The target is the sulfate transporter/antisigma-factor antagonist STAS from Bacillota.

Target sequence (residues unprefixed): MLNIKTERQKGKISFSLSGQFDMGTADILEDAVENEDLTGVQSIAFVLSKLEFIDSTGIGELIKYYRKFAGQGITMELINENPEIEEVLELIGVREIMAEN

Starting antibody Fv (heavy chain H:, light chain L:, each numbered sequentially): VH: QVQLVQSGAEVKKPGASVKVSCRASGYTITNYGTSWVRQAPGQGLEWMGWIDAKNGNTDYSQKLQGRVTMTTDTSTNTVYMELRTLQSDDTAVYYCARLLLIIFPGQLYIAIHVWGQGTTVTVSS VL: DVVMTQSPLSLPVTLGQPASISCRSSQSLVQSNGNSFLNWFQQGPGQSPRRLIYKASKRASGVPDRFSGSGSGTDFTLKISRVEAEDVGVYYCMQTLQTPLTFGGGTKVEIK

In silico complex, binder last:
């Protein structure tokens, strides 16, 4: 199960993810993002520190949103303090992909 | 705390089978793969294969194909490795290890993190 | 199968001095993004292996910064900048590019 806490400030939205982020739960993130009006938003953060698991579908969703938000002029961040999740991001090279624009 | 605890040492005769257990704590075995690696006395490490507990898929080394079976019990969070038709050169310490396995179309990402304490299997006549 | 060759087989070192271990693969371990799928493990006496380095140069969590990995493609090096007593044991390289996963033959580090 994936749980998402959404926090909104002027110009900034933060999505805090907890639980399982995989093929079975990707829709939950999609719904949370679609429920937000992006007018005037300058930056979006995904907070991964409380994720217990992520698979290739979850990683693909993060890359998809990075590219989508970059095309809209919105800066995207991945904030993570969980070392196991960080090793997955490092193994795939997710942060390197996001640094290429 | 992530930990893998294996079953105790075993002594077997040639032709017998051995089944080694590997119980995980601190994570759910369906979230990671499990690899098995063995080490003969005074020798290096040899990969035996892996199992993905989420779907039951296995990949065994060709040397051991037909003699090895890996299974899981998700209710006890345990992975098993069974090696059949034992010979003296199967004498080794057998390790389980947590496997980070991420599959994209056309690309496979593999990492081995945490190891069990090892199980000594001695095959002698 | 990818063959992994380590040298030296035995490496006696003086405490506080540097150590260097070489690993060569029979084929390139590099992906299109330039990363090499090469790992280093240390196995202390009577212990199970522990991971030191992944992706040729990235230290695993909790590994002291005196350990460093370098190299790309087929030639890789593990360095210990100042050997400590706890660093004794056998060091293995391992490739994770493809199955079967294969290890180098090991390098025994011991204090002389």
């Amino acid at each position: 199960m994936l749980n998402i806490k959404t926090e909104r400030q002027k110009g900034k939205i933060s999505f805090s993810l907890s639980g399982q982020f995989d093929m079975g739960t990707a829709d939950i993130l999609e719904d949370a993002v679609e429920n937000e009006d992006l007018t005037g938003v300058q930056s979006i953060a995904f907070v991964l520190s409380k994720l217990e698991f992520i698979d290739s579908t979850g990683i693909g969703e993060l890359i998809k949103y990075y590219r989508k938000f970059a095309g809209q002029g919105i800066t995207m961040e991945l904030i993570n303090e969980n070392p196991e999740i960080e090793e997955v991001l490092e193994l795939i090279g997710v942060r390197e992909i996001m640094a290429e624009n | 705390q992530v930990q893998l605890v294996q079953s105790g040492a075993e002594v077997k005769k040639p032709g017998a089978s051995v089944k080694v257990s590997c119980r995980a704590s601190g994570y759910t075995i369906t979230n990671y793969g499990t690899s098995w690696v063995r080490q003969a006395p005074g020798q290096g490490l040899e990969w035996m294969g892996w199992i993905d507990a989420k779907n039951g898929n296995t990949d065994y080394s060709q040397k051991l194909q037909g003699r090895v079976t890996m299974t899981t019990d998700t209710s006890t969070n345990t992975v098993y490795m069974e090696l059949r038709t034992l010979q003296s050169d199967d004498t080794a310490v057998y390790y389980c290890a947590r496997l980070l396995l991420i599959i994209f179309p056309g690309q496979l990402y593999i990492a081995i993190h945490v190891w069990g304490q090892g199980t000594t299997v001695t095959v002698s006549s | 199968d990818v063959v992994m060759t380590q040298s030296p087989l035995s490496l006696p070192v003086t405490l506080g001095q540097p150590a260097s271990i070489s690993c060569r693969s029979s084929q390139s371990l590099v992906q299109s993004n330039g990363n090499s799928f090469l790992n280093w493990f240390q196995q202390g006496p009577g212990q199970s292996p522990r991971r030191l380095i992944y992706k040729a140069s990235k230290r695993a969590s909790g590994v002291p910064d005196r350990f460093s990995g370098s190299g790309s493609g087929t030639d890789f090096t593990l360095k210990i900048s100042r050997v400590e007593a706890e660093d004794v044991g056998v060091y293995y390289c391992m490739q994770t590019l493809q199955t079967p996963l294969t290890f180098g033959g090991g390098t025994k580090v011991e204090i002389k």

All structures and binding outcomes here are computational predictions, and none comes from an assay.

Does binding rise after H:Leu100Lys + L:Ser61Lys? No, it is predicted to fall sharply from the baseline, our starting design. H:Leu100, in CDR-H3, rests against the target's helical Val88 and Leu91, while L:Ser61 has no steady contact. The variant cannot be placed reliably, perhaps because a charge suits that greasy patch poorly.

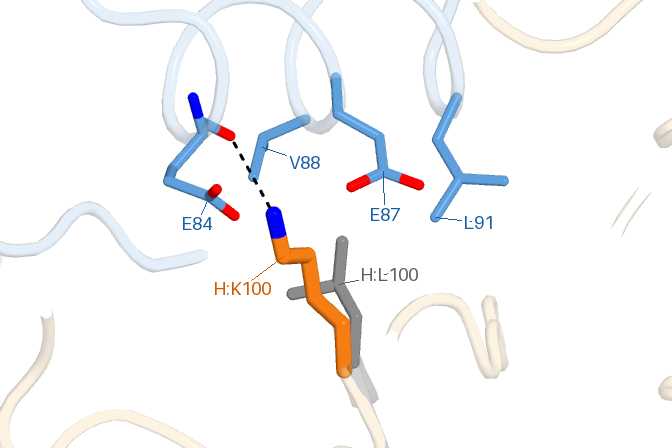
H:Leu100Lys near Glu87, Val88 and Leu91, with the old side chain gray, the new one orange and target residues blue. Throughout, dashed lines are the polar contacts of just the one model drawn; a bond that most other predictions lack is treated as absent in the text.

How does H:Tyr109His + L:Tyr54Arg affect binding? Very unfavourably, the prediction says. H:Tyr109 in CDR-H3 covers Leu91 and Ile92, and framework L:Tyr54 lies against Glu90. With both made more polar, no dependable binding arrangement emerges, and either mutation could be responsible.

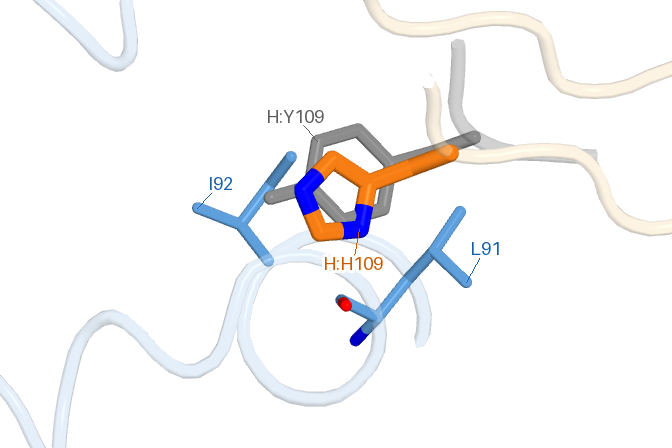
H:Tyr109His beside Leu91 and Ile92.

Could H:Ile102Phe + L:Thr99Leu cost the binder some grip? No, the modelled grip tightens, and this pair enters the baseline. In CDR-H3, H:Ile102 touches Ser56, Val88 and Ile92, whereas phenylalanine reaches Asp55, Val88, Leu91 and Ile92. In CDR-L2, L:Lys55 gains a hydrogen bond to Leu91's backbone and L:Lys58 a salt bridge to Glu96. Position L:99 makes no steady contact either way, so fuller hydrophobic packing by the ring is the likelier cause.

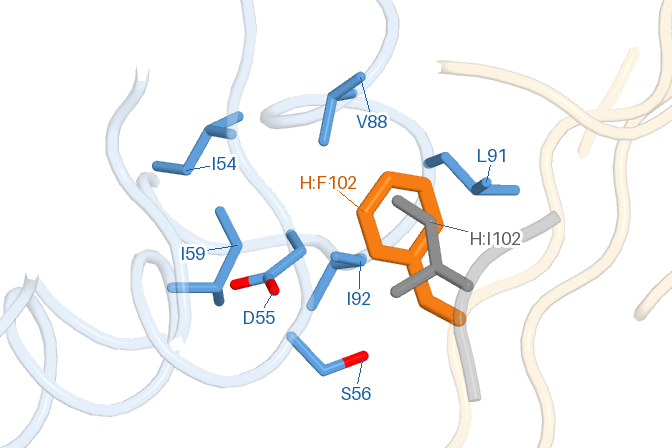
H:Ile102Phe among Asp55, Ser56, Val88, Leu91 and Ile92.

What does H:Phe104Thr + H:Tyr109Phe do to affinity? It lowers predicted affinity greatly, leaving no trustworthy pose. H:Phe104, also in CDR-H3, lies against Ser56, Ile59 and Ile92. Threonine offers much less hydrophobic surface, though losing the hydroxyl of H:Tyr109 may matter too.

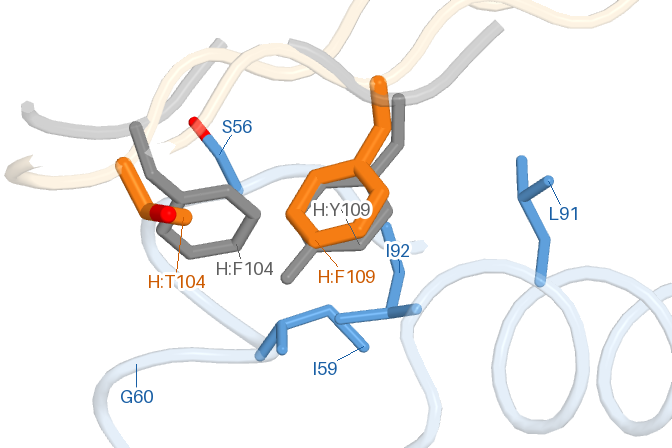
H:Phe104Thr + H:Tyr109Phe with Ser56, Ile59, Leu91 and Ile92.

Say we engineer in H:Leu100Phe + L:Lys58Leu: gain, loss or no change? A predicted loss. The ring trades Glu87 for Val88 and keeps Leu91, but H:Ile103 loses its backbone hydrogen bond to Ser56, suggesting that extra bulk displaces the loop. L:Leu58, being uncharged, gives up the Glu96 salt bridge.

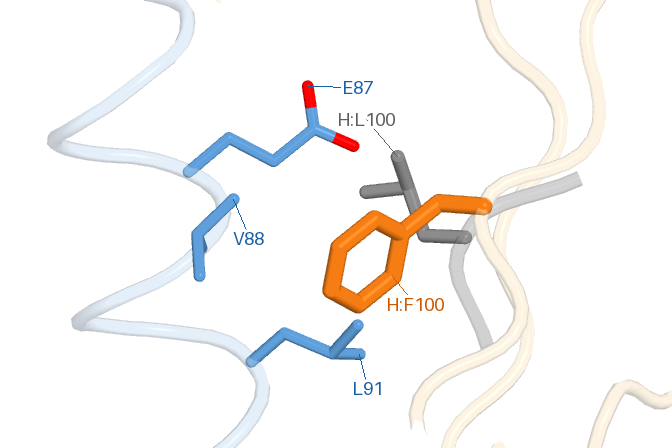
H:Leu100Phe beside Glu87, Val88 and Leu91.

What should we expect from H:Phe104Tyr + L:Asn35His? Binding is expected to diminish, although L:His35 in CDR-L1 gains a hydrogen bond to Glu96. The tyrosine keeps Ile59 but leaves Ser56 and Ile92 for Gly60 and Ile63. Its hydroxyl may be steering the ring out of its hydrophobic seat.

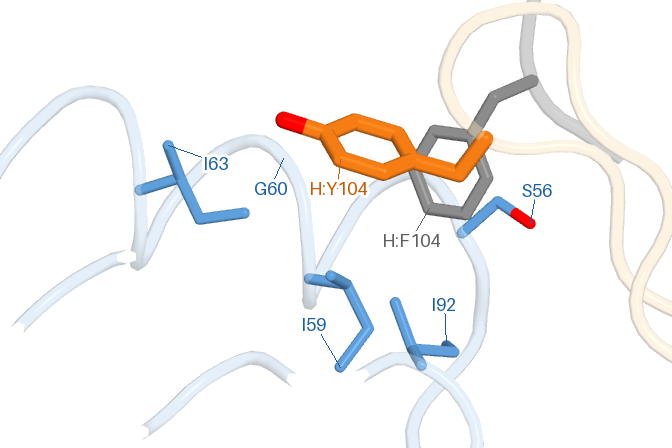
H:Phe104Tyr among Ser56, Ile59, Gly60, Ile63 and Ile92.

Does binding rise after H:Leu100Ile + H:His113Tyr? No, computed binding falls. Isoleucine keeps Leu91 but loses Glu87, and the tyrosine touches Glu87 without the hydrogen bond that H:His113 makes from CDR-H3. The backbone bond to Ser56 also goes, so the loop may be sensitive to shape as well as greasiness.

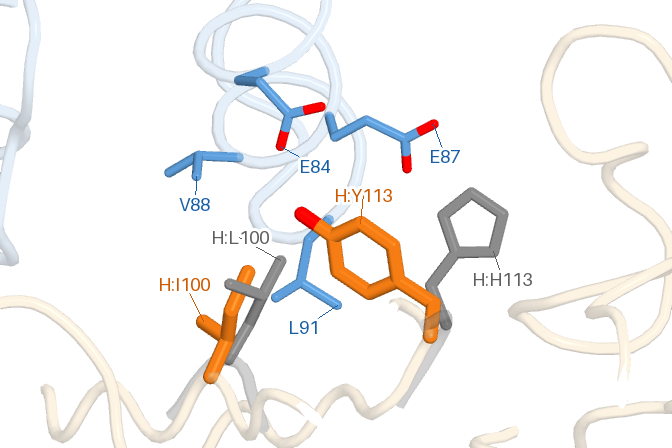
H:Leu100Ile + H:His113Tyr near Glu87, Val88 and Leu91.

How would you characterise the effect of H:Tyr109Ser + L:Phe37Ile? Strongly unfavourable, as modelled. Serine keeps Leu91 but loses Ile92, and position L:37 in CDR-L1 no longer grazes Leu91. The Glu96 salt bridge disappears as well. Removing both rings probably leaves the hydrophobic patch poorly covered.

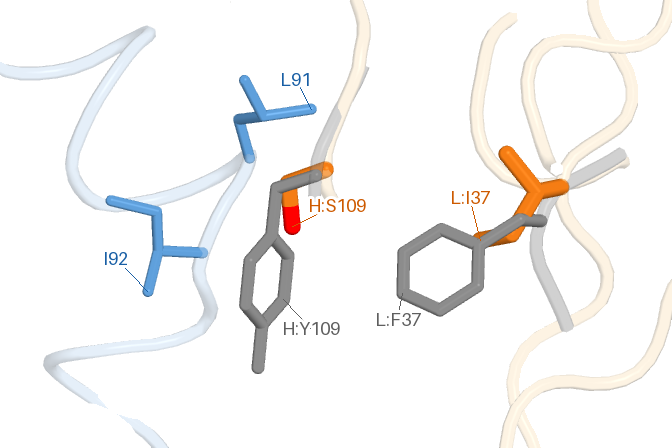
H:Tyr109Ser + L:Phe37Ile beside Leu91 and Ile92.

Could H:Lys54Ile + L:Lys55Ser loosen the grip? Yes, it is predicted to loosen. Position H:54 in CDR-H2 has no steady contact before or after. L:Lys55, however, hydrogen-bonds to the backbone of Glu90 and Leu91, and serine seems too short to do so. H:Leu100, H:Phe102 and H:Ala111 also lose Leu91.

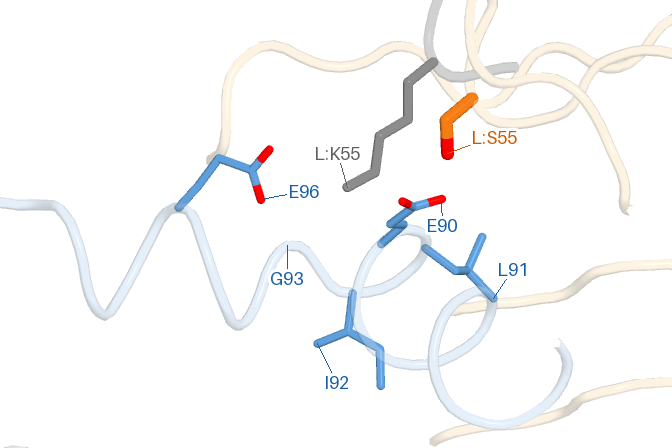
L:Lys55Ser near Glu90, Leu91 and Ile92.

What does H:Leu100Lys + H:Phe102Ile do to affinity? Computed affinity drops steeply, and the binder finds no convincing position. The pair shrinks the side chain facing Val88, Leu91 and Ile92 and puts a charge next to it. Since the starting design does dock with H:Ile102, suspicion falls mainly on the lysine.

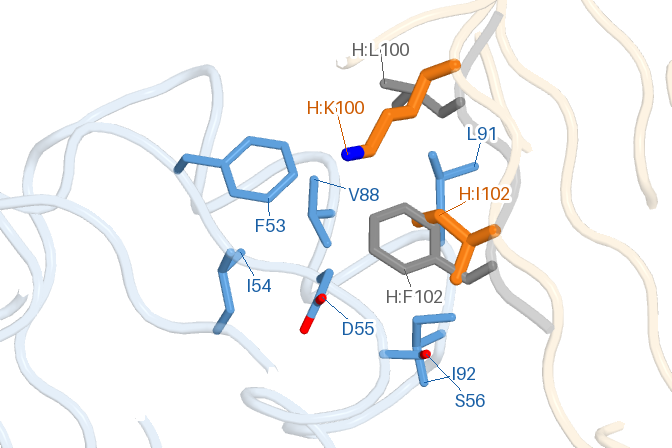
H:Leu100Lys + H:Phe102Ile with Ser56, Val88, Leu91 and Ile92.

Suppose we introduce H:Leu100Gly + H:Tyr109Ile: gain, loss or neither? A loss, by prediction. Isoleucine preserves the contacts with Leu91 and Ile92, but glycine has no side chain to meet Glu87 or Leu91, which probably leaves a gap. H:His113 releases Glu87, and L:Lys58 switches from Glu96 to Glu90.

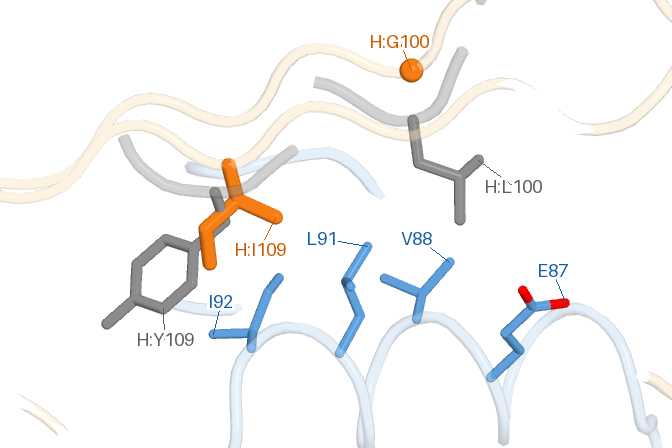
H:Leu100Gly + H:Tyr109Ile along Glu87, Val88, Leu91 and Ile92.

What is the expected effect of H:Phe102Trp + H:His113Tyr? Much weaker binding is expected. Tryptophan adds Ser56 and Ile59 but drops Leu91, and hydrogen bonds from H:113 to Glu87 and H:Ile103 to Ser56 vanish. The larger ring may crowd the site, but both bonds also go in the earlier trial containing H:His113Tyr.

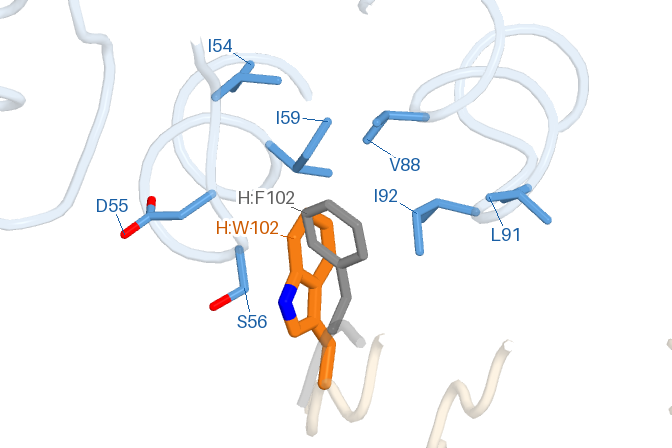
H:Phe102Trp among Asp55, Ser56, Ile59, Val88, Leu91 and Ile92.

Does binding rise after H:Arg98Ile + H:Phe102Ala? No, it plunges in the prediction, with no reliable complex. H:Arg98, at the base of CDR-H3, forms a salt bridge with Glu84, and H:Phe102 fills the hydrophobic centre. Losing either the charge or the ring could explain the result.

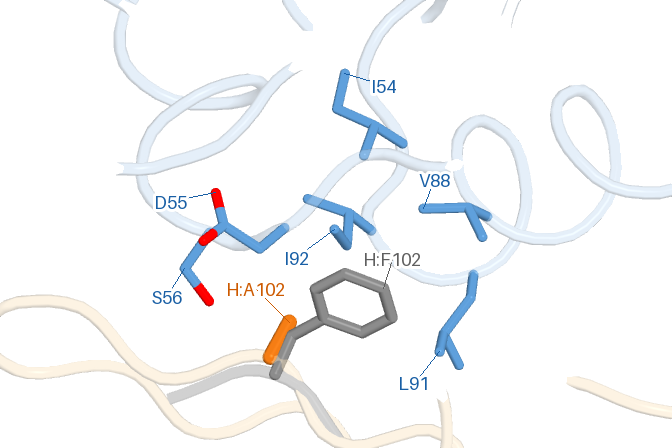
H:Phe102Ala, laid onto the earlier design's pose, near Asp55, Val88, Leu91 and Ile92.

How does H:Leu100Phe + L:Lys55Tyr affect binding? Very unfavourably in the model, and the binder shifts on the target. H:Phe100 touches only Val88, while L:Tyr55 bonds to the backbone of Glu87 instead of Glu90 and Leu91. The Ser56 backbone bond breaks, and H:Tyr109 loses Ile92. The new rings may be too bulky for the original arrangement.

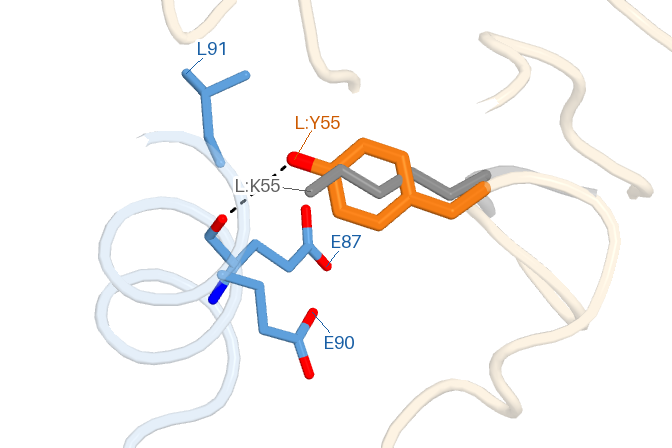
L:Lys55Tyr with Glu87, Glu90 and Leu91, the old binder laid onto the new pose.

Could H:Phe104Ile + L:Phe37Leu cost some grip? Yes, the predicted grip loosens greatly. Isoleucine loses Ile59 and only brushes Ser56 and Ile92, while L:Leu37 loses the faint contact with Leu91. Both replacements are hydrophobic, so the reach and flat shape of a ring appear to matter.

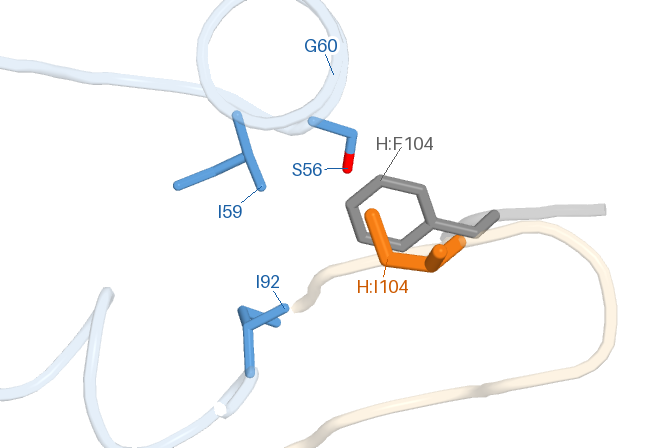
H:Phe104Ile near Ser56, Ile59 and Ile92.

What does H:Asn31His + H:Lys54Arg do to affinity? It raises predicted affinity, and the pair joins the baseline. In CDR-H1, H:Asn31 touches only Phe53; histidine keeps that contact and adds Glu52, hydrogen-bonding to its backbone. H:Arg54, unlike the lysine, forms a salt bridge with Asp22 and leans on Phe53. L:Lys55 and L:Lys58 gain salt bridges to Glu90, while L:Arg51 loses its bridge to Glu87. Engaging the target's loops plausibly helps, though the credit cannot be divided between the mutations.

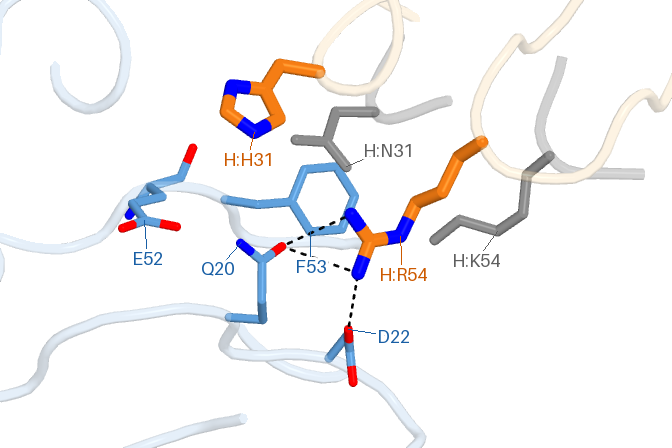
H:Asn31His + H:Lys54Arg with Asp22, Glu52 and Phe53.

Say we make H:Phe102Ile + H:Ile103Glu: gain, loss or no change? A large predicted loss. Isoleucine keeps Ser56, Val88 and Ile92 but loses Asp55, and glutamate forfeits the backbone bond to Ser56. The salt bridges from H:Arg54 to Asp22 and L:Lys55 to Glu90 also break. An added negative charge may be unwelcome on this acidic surface.

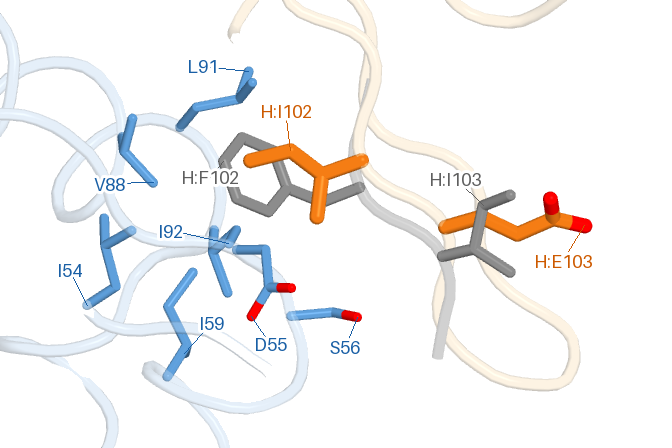
H:Phe102Ile + H:Ile103Glu near Asp55, Ser56, Val88 and Ile92.

The best design overall carries H:Asn31His + H:Lys54Arg + H:Ile102Phe + L:Thr99Leu. Its predicted binding is far better than the starting design's, and its interface is modelled with moderate confidence.

Final sequence: VH: QVQLVQSGAEVKKPGASVKVSCRASGYTITHYGTSWVRQAPGQGLEWMGWIDARNGNTDYSQKLQGRVTMTTDTSTNTVYMELRTLQSDDTAVYYCARLLLFIFPGQLYIAIHVWGQGTTVTVSS VL: DVVMTQSPLSLPVTLGQPASISCRSSQSLVQSNGNSFLNWFQQGPGQSPRRLIYKASKRASGVPDRFSGSGSGTDFTLKISRVEAEDVGVYYCMQTLQLPLTFGGGTKVEIK

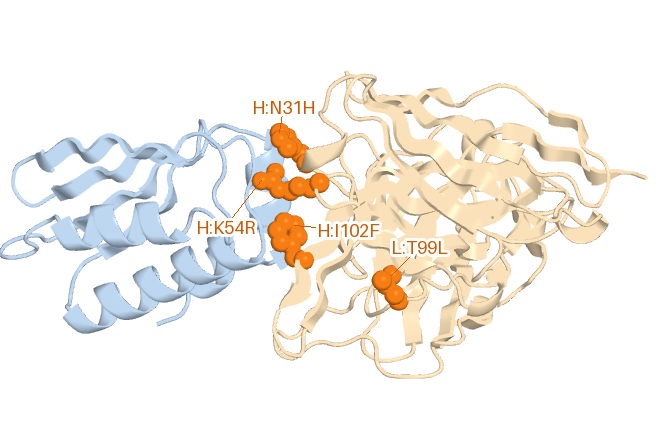
The final complex, with the target pale blue, the binder pale orange and side chains differing from the start as orange spheres.

So what does this target want? With mutations tested only in pairs, each preference is an inference. The predictions favour covering helical Ile59, Val88, Leu91 and Ile92 with CDR-H3: leucine at H:100, phenylalanine at H:102 and H:104, and tyrosine at H:109, with H:Ile103's backbone bonded to Ser56.

Around that core, they favour positive side chains facing acidic ones: H:Arg98 near Glu84 and Glu87, L:Lys55 at Glu90 and the neighbouring backbone, L:Lys58 at Glu90 and Glu96, and H:Arg54 at Asp22. Histidine suits H:31, beside Glu52 and Phe53, and seems preferable to tyrosine at H:113. They disfavour adding charge to the core, shrinking its rings, enlarging its side chains beyond these choices, or giving up the light-chain lysines.